Side-chain swaps in a minibinder against a DUF1687 protein

The starting design is a helical minibinder of 94 residues that rests its third and fourth helices against the N-terminal end of a DUF1687 domain-containing protein from leotiomyceta. All structures here are models, and every verdict on binding comes from computation rather than measurement.

Target: MFKRLFGEHGAKNVVTLFHKPSSQASTRVLTLLKQTHAQSAATATGDQASSHDAQSKAERADFELDVTEAPPTSDQLKNIMEYLGGASAASKVVTGASSEIDALRRLQADGNTFQRPLVVNWNSGRAVVGENESEILSLLKKSAESS

Starting design: SEEGRRAFERMLRRFRSRRNQYRLIRRYLRRHPDASDEDTVEALFLKFIKQFKKFLRRQGPRLRGYYVERFMEVMLSIEDYLFELARRIKRELQ

Predicted structure:
């Protein structure tokens, strides 16, 4: 049992959208991610489509979608900046930040300084700031072991 | 990091805790009284996988192989016990 479950769920990419409901750009990204997630679930397991123990389409999708309105944790913020090119990415992720330490401080003081929408694939170490559809779709691709 | 390693060991101890396993299975069966043993154990494993994946998001890629191998080893070592525990708790609730 466990080997099968971990093969299905452990290798699946976890994609987080840091969402801002008041932003039309963020809502367009949310819609894109939900549509892509649903499409992958519909086509992912044709031979398992009739299985009576697999009722959730979300479990069949190519990736796990996590939508949050909360700001990132300190560890998440550090990883996001690393994915975007290191300390030079601080101002792209947190408004006005001049360094990683400054970004952490600003975020702790005001969660609204964090740029949204922001999409992260935690497994591939990729992030996209903003609503660029082609960059987001590229981020959603299954991480095959490639150089 | 040593902090990451300590957090991992605490997580594995929680997953291996027979008291924690009992509590989680009992709670699941109260909410899903007609669940099979397979559904019950699957639900618990999916919960542990989700928590493990949250831990991995904080780690550098260098140590993923070590953590994955250890997690797999522990989960495989408790699988038979979890099935026995699910059967026992189902009897207790009837």
């Amino acid at each position: 049992m466990f080997k099968r479950l971990f093969g299905e769920h452990g290798a699946k990419n976890v994609v987080t959208l840091f969402h801002k409901p008041s932003s039309q750009a963020s809502t367009r990204v949310l819609t894109l991610l939900k549509q892509t997630h649903a499409q992958s679930a519909a086509t992912a397991t044709g031979d398992q489509a009739s299985s009576h123990d697999a009722q959730s389409k979300a479990e069949r999708a190519d990736f796990e979608l996590d939508v949050t309105e909360a700001p990132p944790t300190s560890d998440q913020l550090k990883n996001i900046m690393e994915y975007l090119g290191g300390a030079s990415a601080a101002s792209k992720v947190v408004t006005g930040a001049s360094s990683e330490i400054d970004a952490l401080r600003r975020l702790q003081a005001d969660g609204n300084t964090f740029q949204r929408p922001l999409v992260v694939n935690w497994n591939s170490g990729r992030a996209v700031v903003g609503e660029n559809e082609s960059e987001i779709l590229s981020l959603l691709k299954k991480s095959a072991e490639s150089s | 990091s040593e902090e990451g390693r300590r957090a991992f060991e605490r997580m594995l101890r929680r997953f291996r805790s027979r008291r924690n396993q009992y509590r989680l299975i009992r709670r699941y069966l109260r909410r899903h009284p007609d669940a099979s043993d397979e559904d019950t154990v699957e639900a618990l494993f999916l919960k542990f996988i989700k928590q493990f994946k949250k831990f991995l998001r904080r780690q550098g890629p260098r140590l993923r192989g070590y953590y994955v191998e250890r997690f797999m080893e522990v989960m495989l070592s408790i699988e038979d016990y979890l099935f026995e525990l699910a059967r026992r708790i189902k009897r207790e609730l009837q």

The binder's V41, F45, I49, F71, M72 and M75 help form a hydrophobic cradle for the target's M1, F2, L5 and F6. At its edges, binder E42 pairs with target R4, and binder K53 with target E64.

The first candidate carries L46I in helix 3, where the leucine lies against target H9. Predicted binding is essentially unchanged. Isoleucine touches the same histidine, so either isomer seems to serve here.

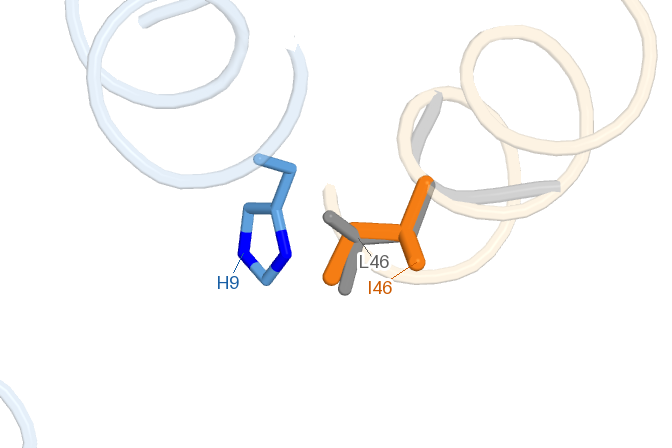
L46I beside target H9, with the old side chain gray, the new one orange and the target blue. In every panel, a dashed line is a polar contact in that particular model; a bond that most other predictions lack is treated as absent in the text.

G60F/M72V replaces a glycine near the end of helix 3, which has no lasting target contact, and a helix 4 methionine that meets target F2 and F6. The pair is predicted to bind about as tightly as the start. F60 reaches target N79 and V72 keeps both aromatic partners, but the added contact brings no evident benefit.

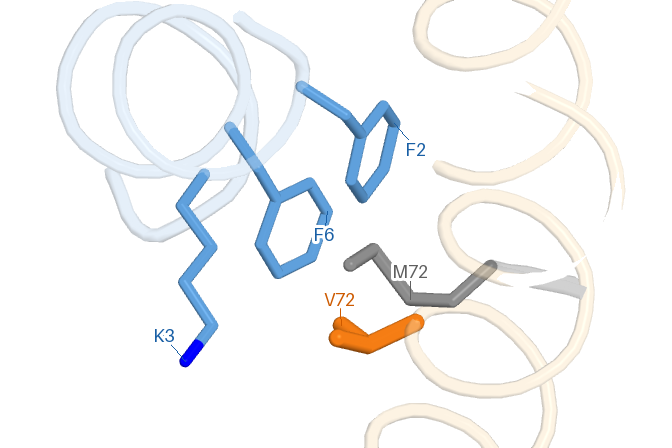
M72V with target F2, K3 and F6.

R64S shortens a loop arginine that only grazes target N123. Again the prediction holds level. Serine loses that touch, which probably contributed little.

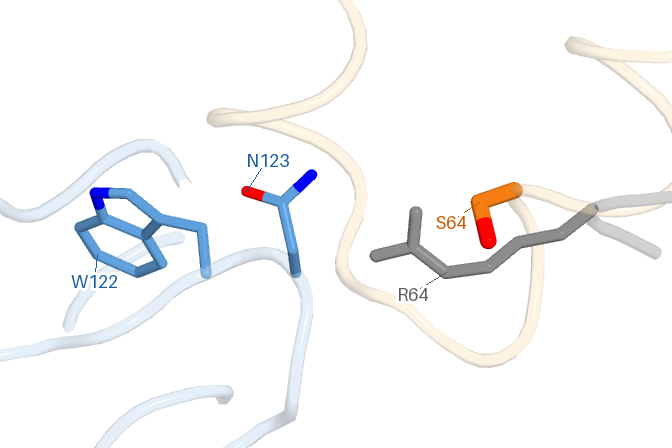
R64S near target W122 and N123.

I49P/K53R/F83Y alters three interface residues. I49 sits among target F2, L5, F6 and H9; K53 bonds to the H9 backbone and pairs with E64; F83 covers M1. This candidate is predicted to bind far more weakly, and no reliable pose emerges. Proline is the likeliest cause, since it would disrupt helix 3 at the center of the cradle, but the swaps are not tested separately.

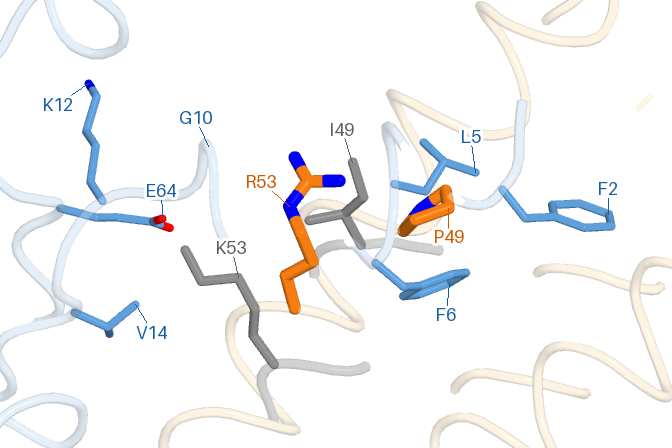
I49P and K53R among target F2, L5, F6, G10, K12, V14 and E64.

R57I/P61G/R62M reworks the end of helix 3 and the following loop. R57 brushes target V14, Q76 and W122, while P61 and R62 make no regular contact. The result is predicted to bind more tightly and becomes the best design so far. I57 settles against V14 and W122, and the backbones of binder residues 57, 58 and 60 hydrogen-bond to target Q76, T73 and N79, respectively. G61 and M62 make only glancing contacts. Isoleucine plausibly suits this nonpolar patch better than arginine, and glycine may let the loop approach, though the gain belongs to the three together.

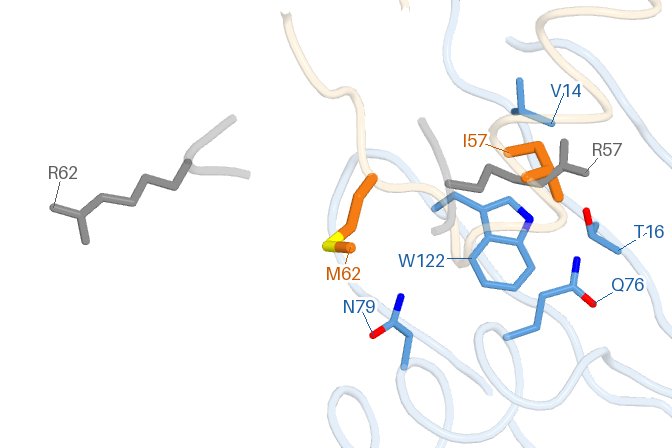
R57I and R62M near target V14, T16, Q76, N79 and W122.

G60F/M72V is then applied to this new background, where the G60 backbone bonds to target N79 and M72 still meets F2 and F6. Tighter binding is predicted, and both swaps are carried forward. The two positions keep their partners, while binder G61 gains a backbone bond to N79, L46 reaches target E59 and K53 reaches G10. Binder F52 loses target F6, and I57 loses its bond to Q76. A small reseating of the binder may explain why a previously neutral pair now helps.

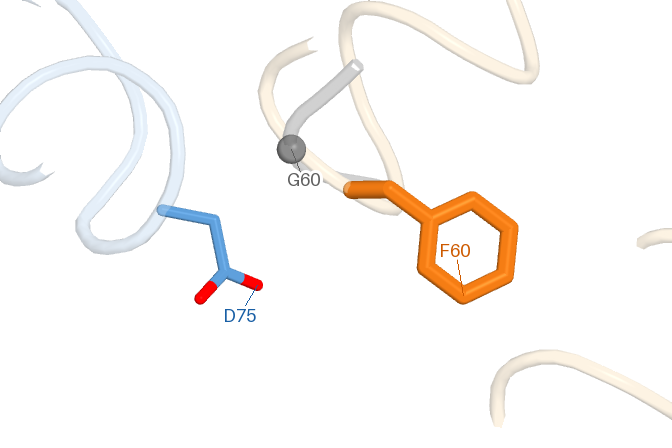
G60F near target D75, with the old binder overlaid on the new pose.

L63P changes a loop leucine that rests on target V14 and W122. Predicted binding becomes much weaker. Proline holds neither contact, although I57 regains its bond to Q76. Lost packing, a constrained loop backbone or both could be responsible.

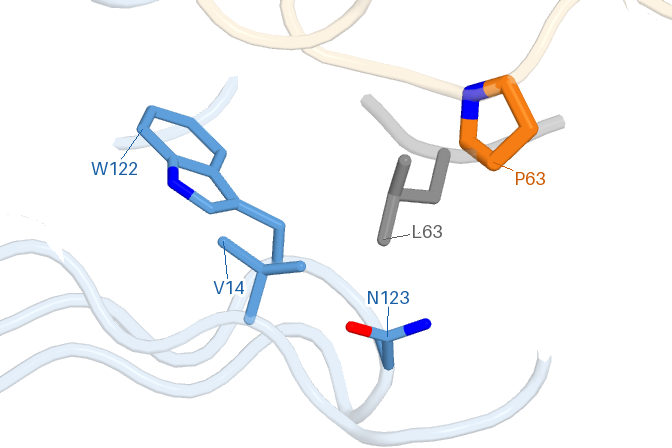
L63P with target V14, W122 and N123.

E38W puts a large aromatic group in place of a helix 3 glutamate that touches target M1. The candidate is predicted to bind more weakly. Tryptophan still touches M1, and binder K50 even gains contact with target E64, so the contacts do not explain the decline.

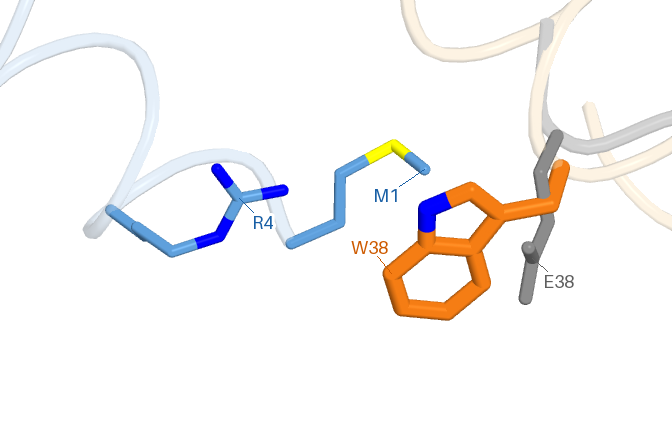
E38W beside target M1 and R4.

G61S adds a small side chain to the loop glycine whose backbone bonds to target N79. The model predicts far weaker binding and cannot place the binder with confidence. The starting design had proline here, but the reworked loop may depend on glycine's small size or unusual backbone freedom.

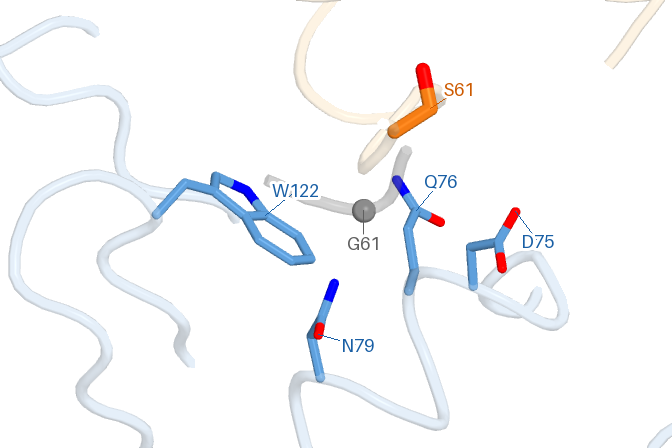
G61S near target D75, Q76, N79 and W122, overlaid on the earlier design's pose.

L46I returns, now with the leucine touching target L5, H9 and E59. This time the swap is predicted to tighten binding, and it joins the best design so far. Isoleucine keeps H9 and E59 but gives up L5, while binder K50 comes against target E64. Since the same swap was neutral at the start, its shape probably helps only as the binder now sits.

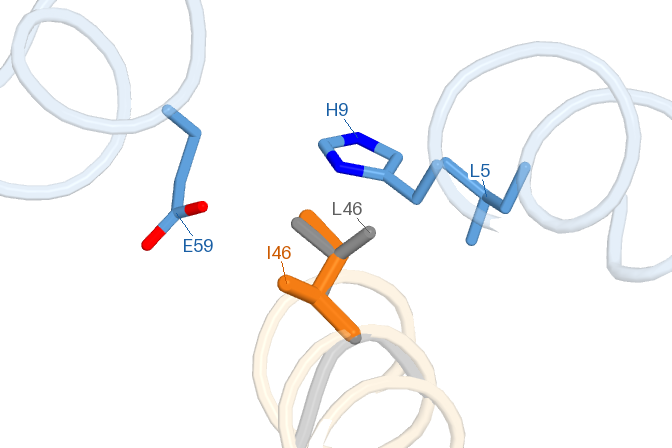
L46I with target L5, H9 and E59.

Q59K places a positive charge near the end of helix 3, where glutamine skims target D75. Despite that nearby acid, the candidate is predicted to bind much more weakly. Lysine also only skims D75, forming no salt bridge, and binder R58 loses its packing against target T73. The swap may unsettle the helix end, but so small a contact change hardly accounts for the drop.

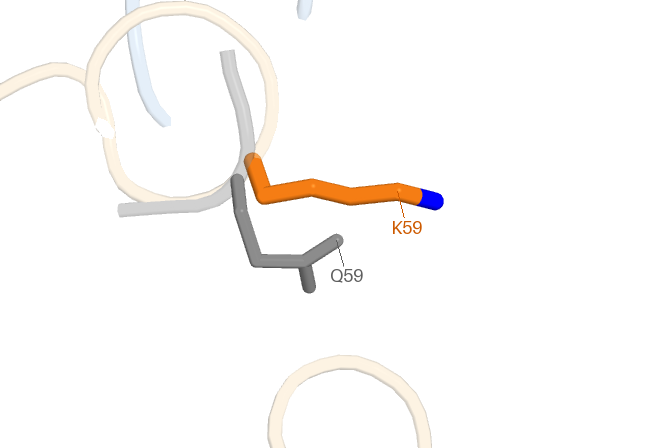
Q59K, with no target residue close enough to be drawn.

L63P is tried on the updated design, in which the leucine has just a faint contact with target N123. Once more, far weaker binding is predicted. Proline grazes target W122, and binder R58 loses its packing on T73 while I57 regains its bond to Q76. With so little leucine contact to lose, distortion of the loop is the explanation that better fits both attempts.

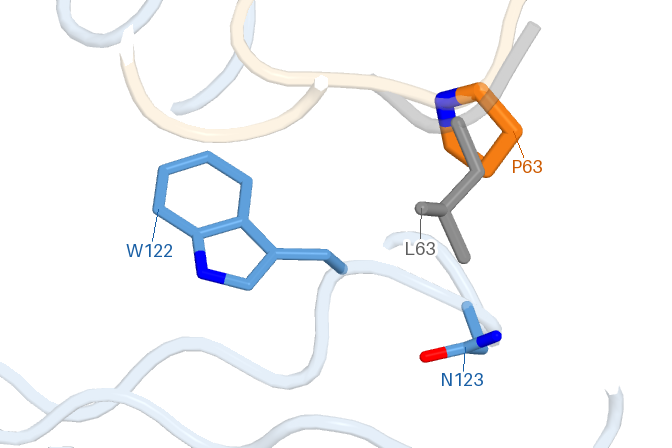
L63P near target W122 and N123.

K47R/M62R/R64D changes peripheral residues: K47 and R64 have no persistent partner, and M62 lightly touches target N79. Together they are predicted to weaken binding sharply. The new side chains make no firmer contacts, binder K50 loses its packing on target E64, and I57 bonds to Q76. Altered loop charge might matter, but the contacts offer no clear cause.

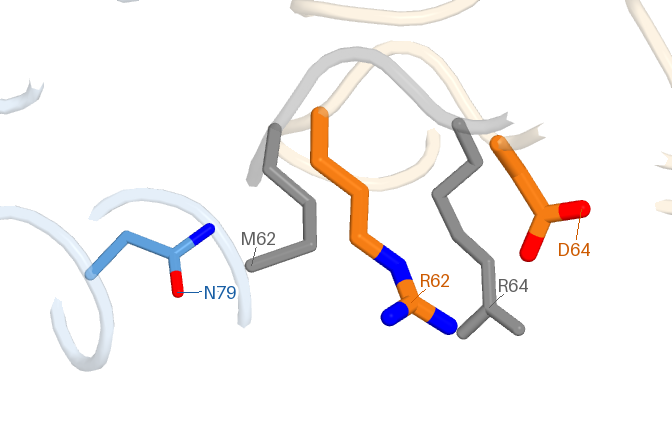
M62R and R64D near target N79.

K50S/I57R/E84R replaces K50, which pairs with target E59 and lies against E64; I57, which covers target V14, Q76 and W122; and E84, which has no steady partner. This combination is predicted to bind far more weakly. The pose shifts, S50 makes no lasting contact, and R57 merely brushes V14 and E64. Binder I46, K53 and K54 lose links to target E59, K12 and D66, respectively, while F52 and R64 pick up F6 and N123. Removing a salt bridge and a hydrophobic anchor together probably loosens helix 3, though their shares are unknown.

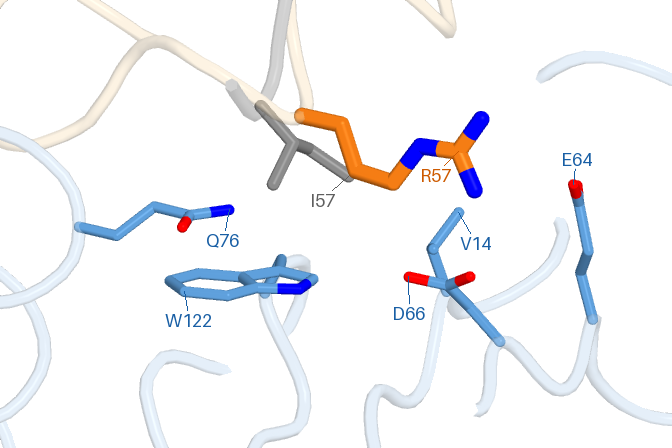
I57R among target V14, E64, D66, Q76 and W122.

M62R/L76E swaps the methionine that grazes target N79 and a helix 4 leucine lying on target F2 and K3. Predicted binding stays about the same, and neither swap is kept. R62 brushes N79 and Y83, E76 retains both partners, and binder F52 and V72 gain target F6 and K3. Both positions appear to tolerate charge, which suggests that M62R alone did not cause the earlier three-swap decline.

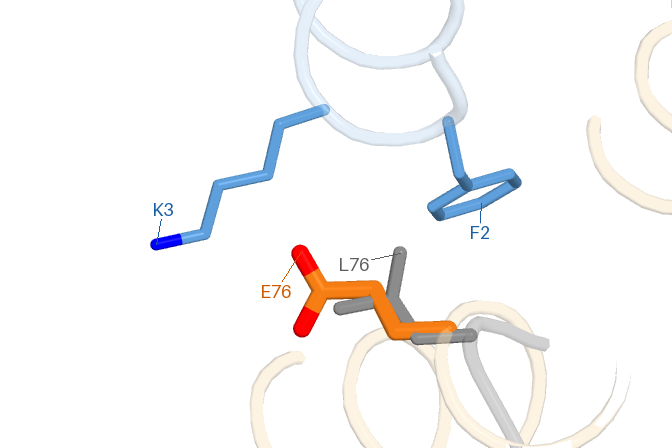
L76E beside target F2 and K3.

The best design overall carries L46I/R57I/G60F/P61G/R62M/M72V. It has a confidently modelled interface and is predicted to bind far more tightly than the start.

Final design: SEEGRRAFERMLRRFRSRRNQYRLIRRYLRRHPDASDEDTVEALFIKFIKQFKKFLIRQFGMLRGYYVERFVEVMLSIEDYLFELARRIKRELQ

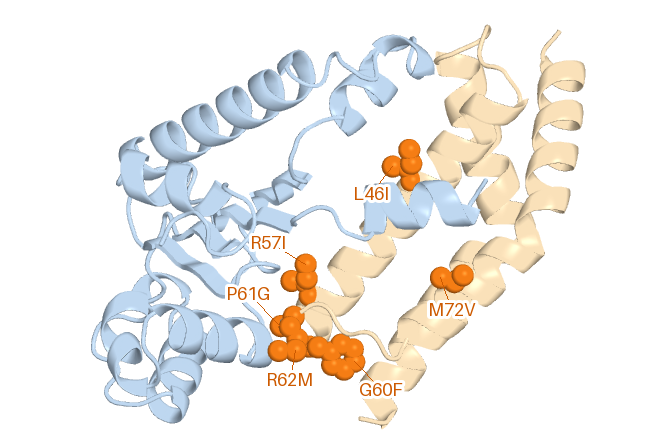
The final complex, with the target pale blue, the binder pale orange and the changed side chains as orange spheres.

Against this target, the predictions favor a hydrophobic cradle for its M1, F2, L5 and F6, built from binder V41, F45, I49, V68, F71, V72, M75 and F83, with I46 beside target H9. They also favor charged partners along the rim: binder E42 for target R4, and lysines at 50, 53 and 54 for target E59, E64 and D66. The preferred designs add a second anchor, with isoleucine at 57 against target V14 and W122, and backbone bonds from R58 and G61 to target T73 and N79.

The loop and its approach appear sensitive even where side chains hardly reach the target, so the models favor keeping Q59, G61 and L63. They disfavor proline at 63, serine at 61, lysine at 59 and tryptophan at 38, along with combinations that put proline into helix 3 or remove K50 and I57 together. A swap predicted to be neutral can still help once other parts of the interface have changed.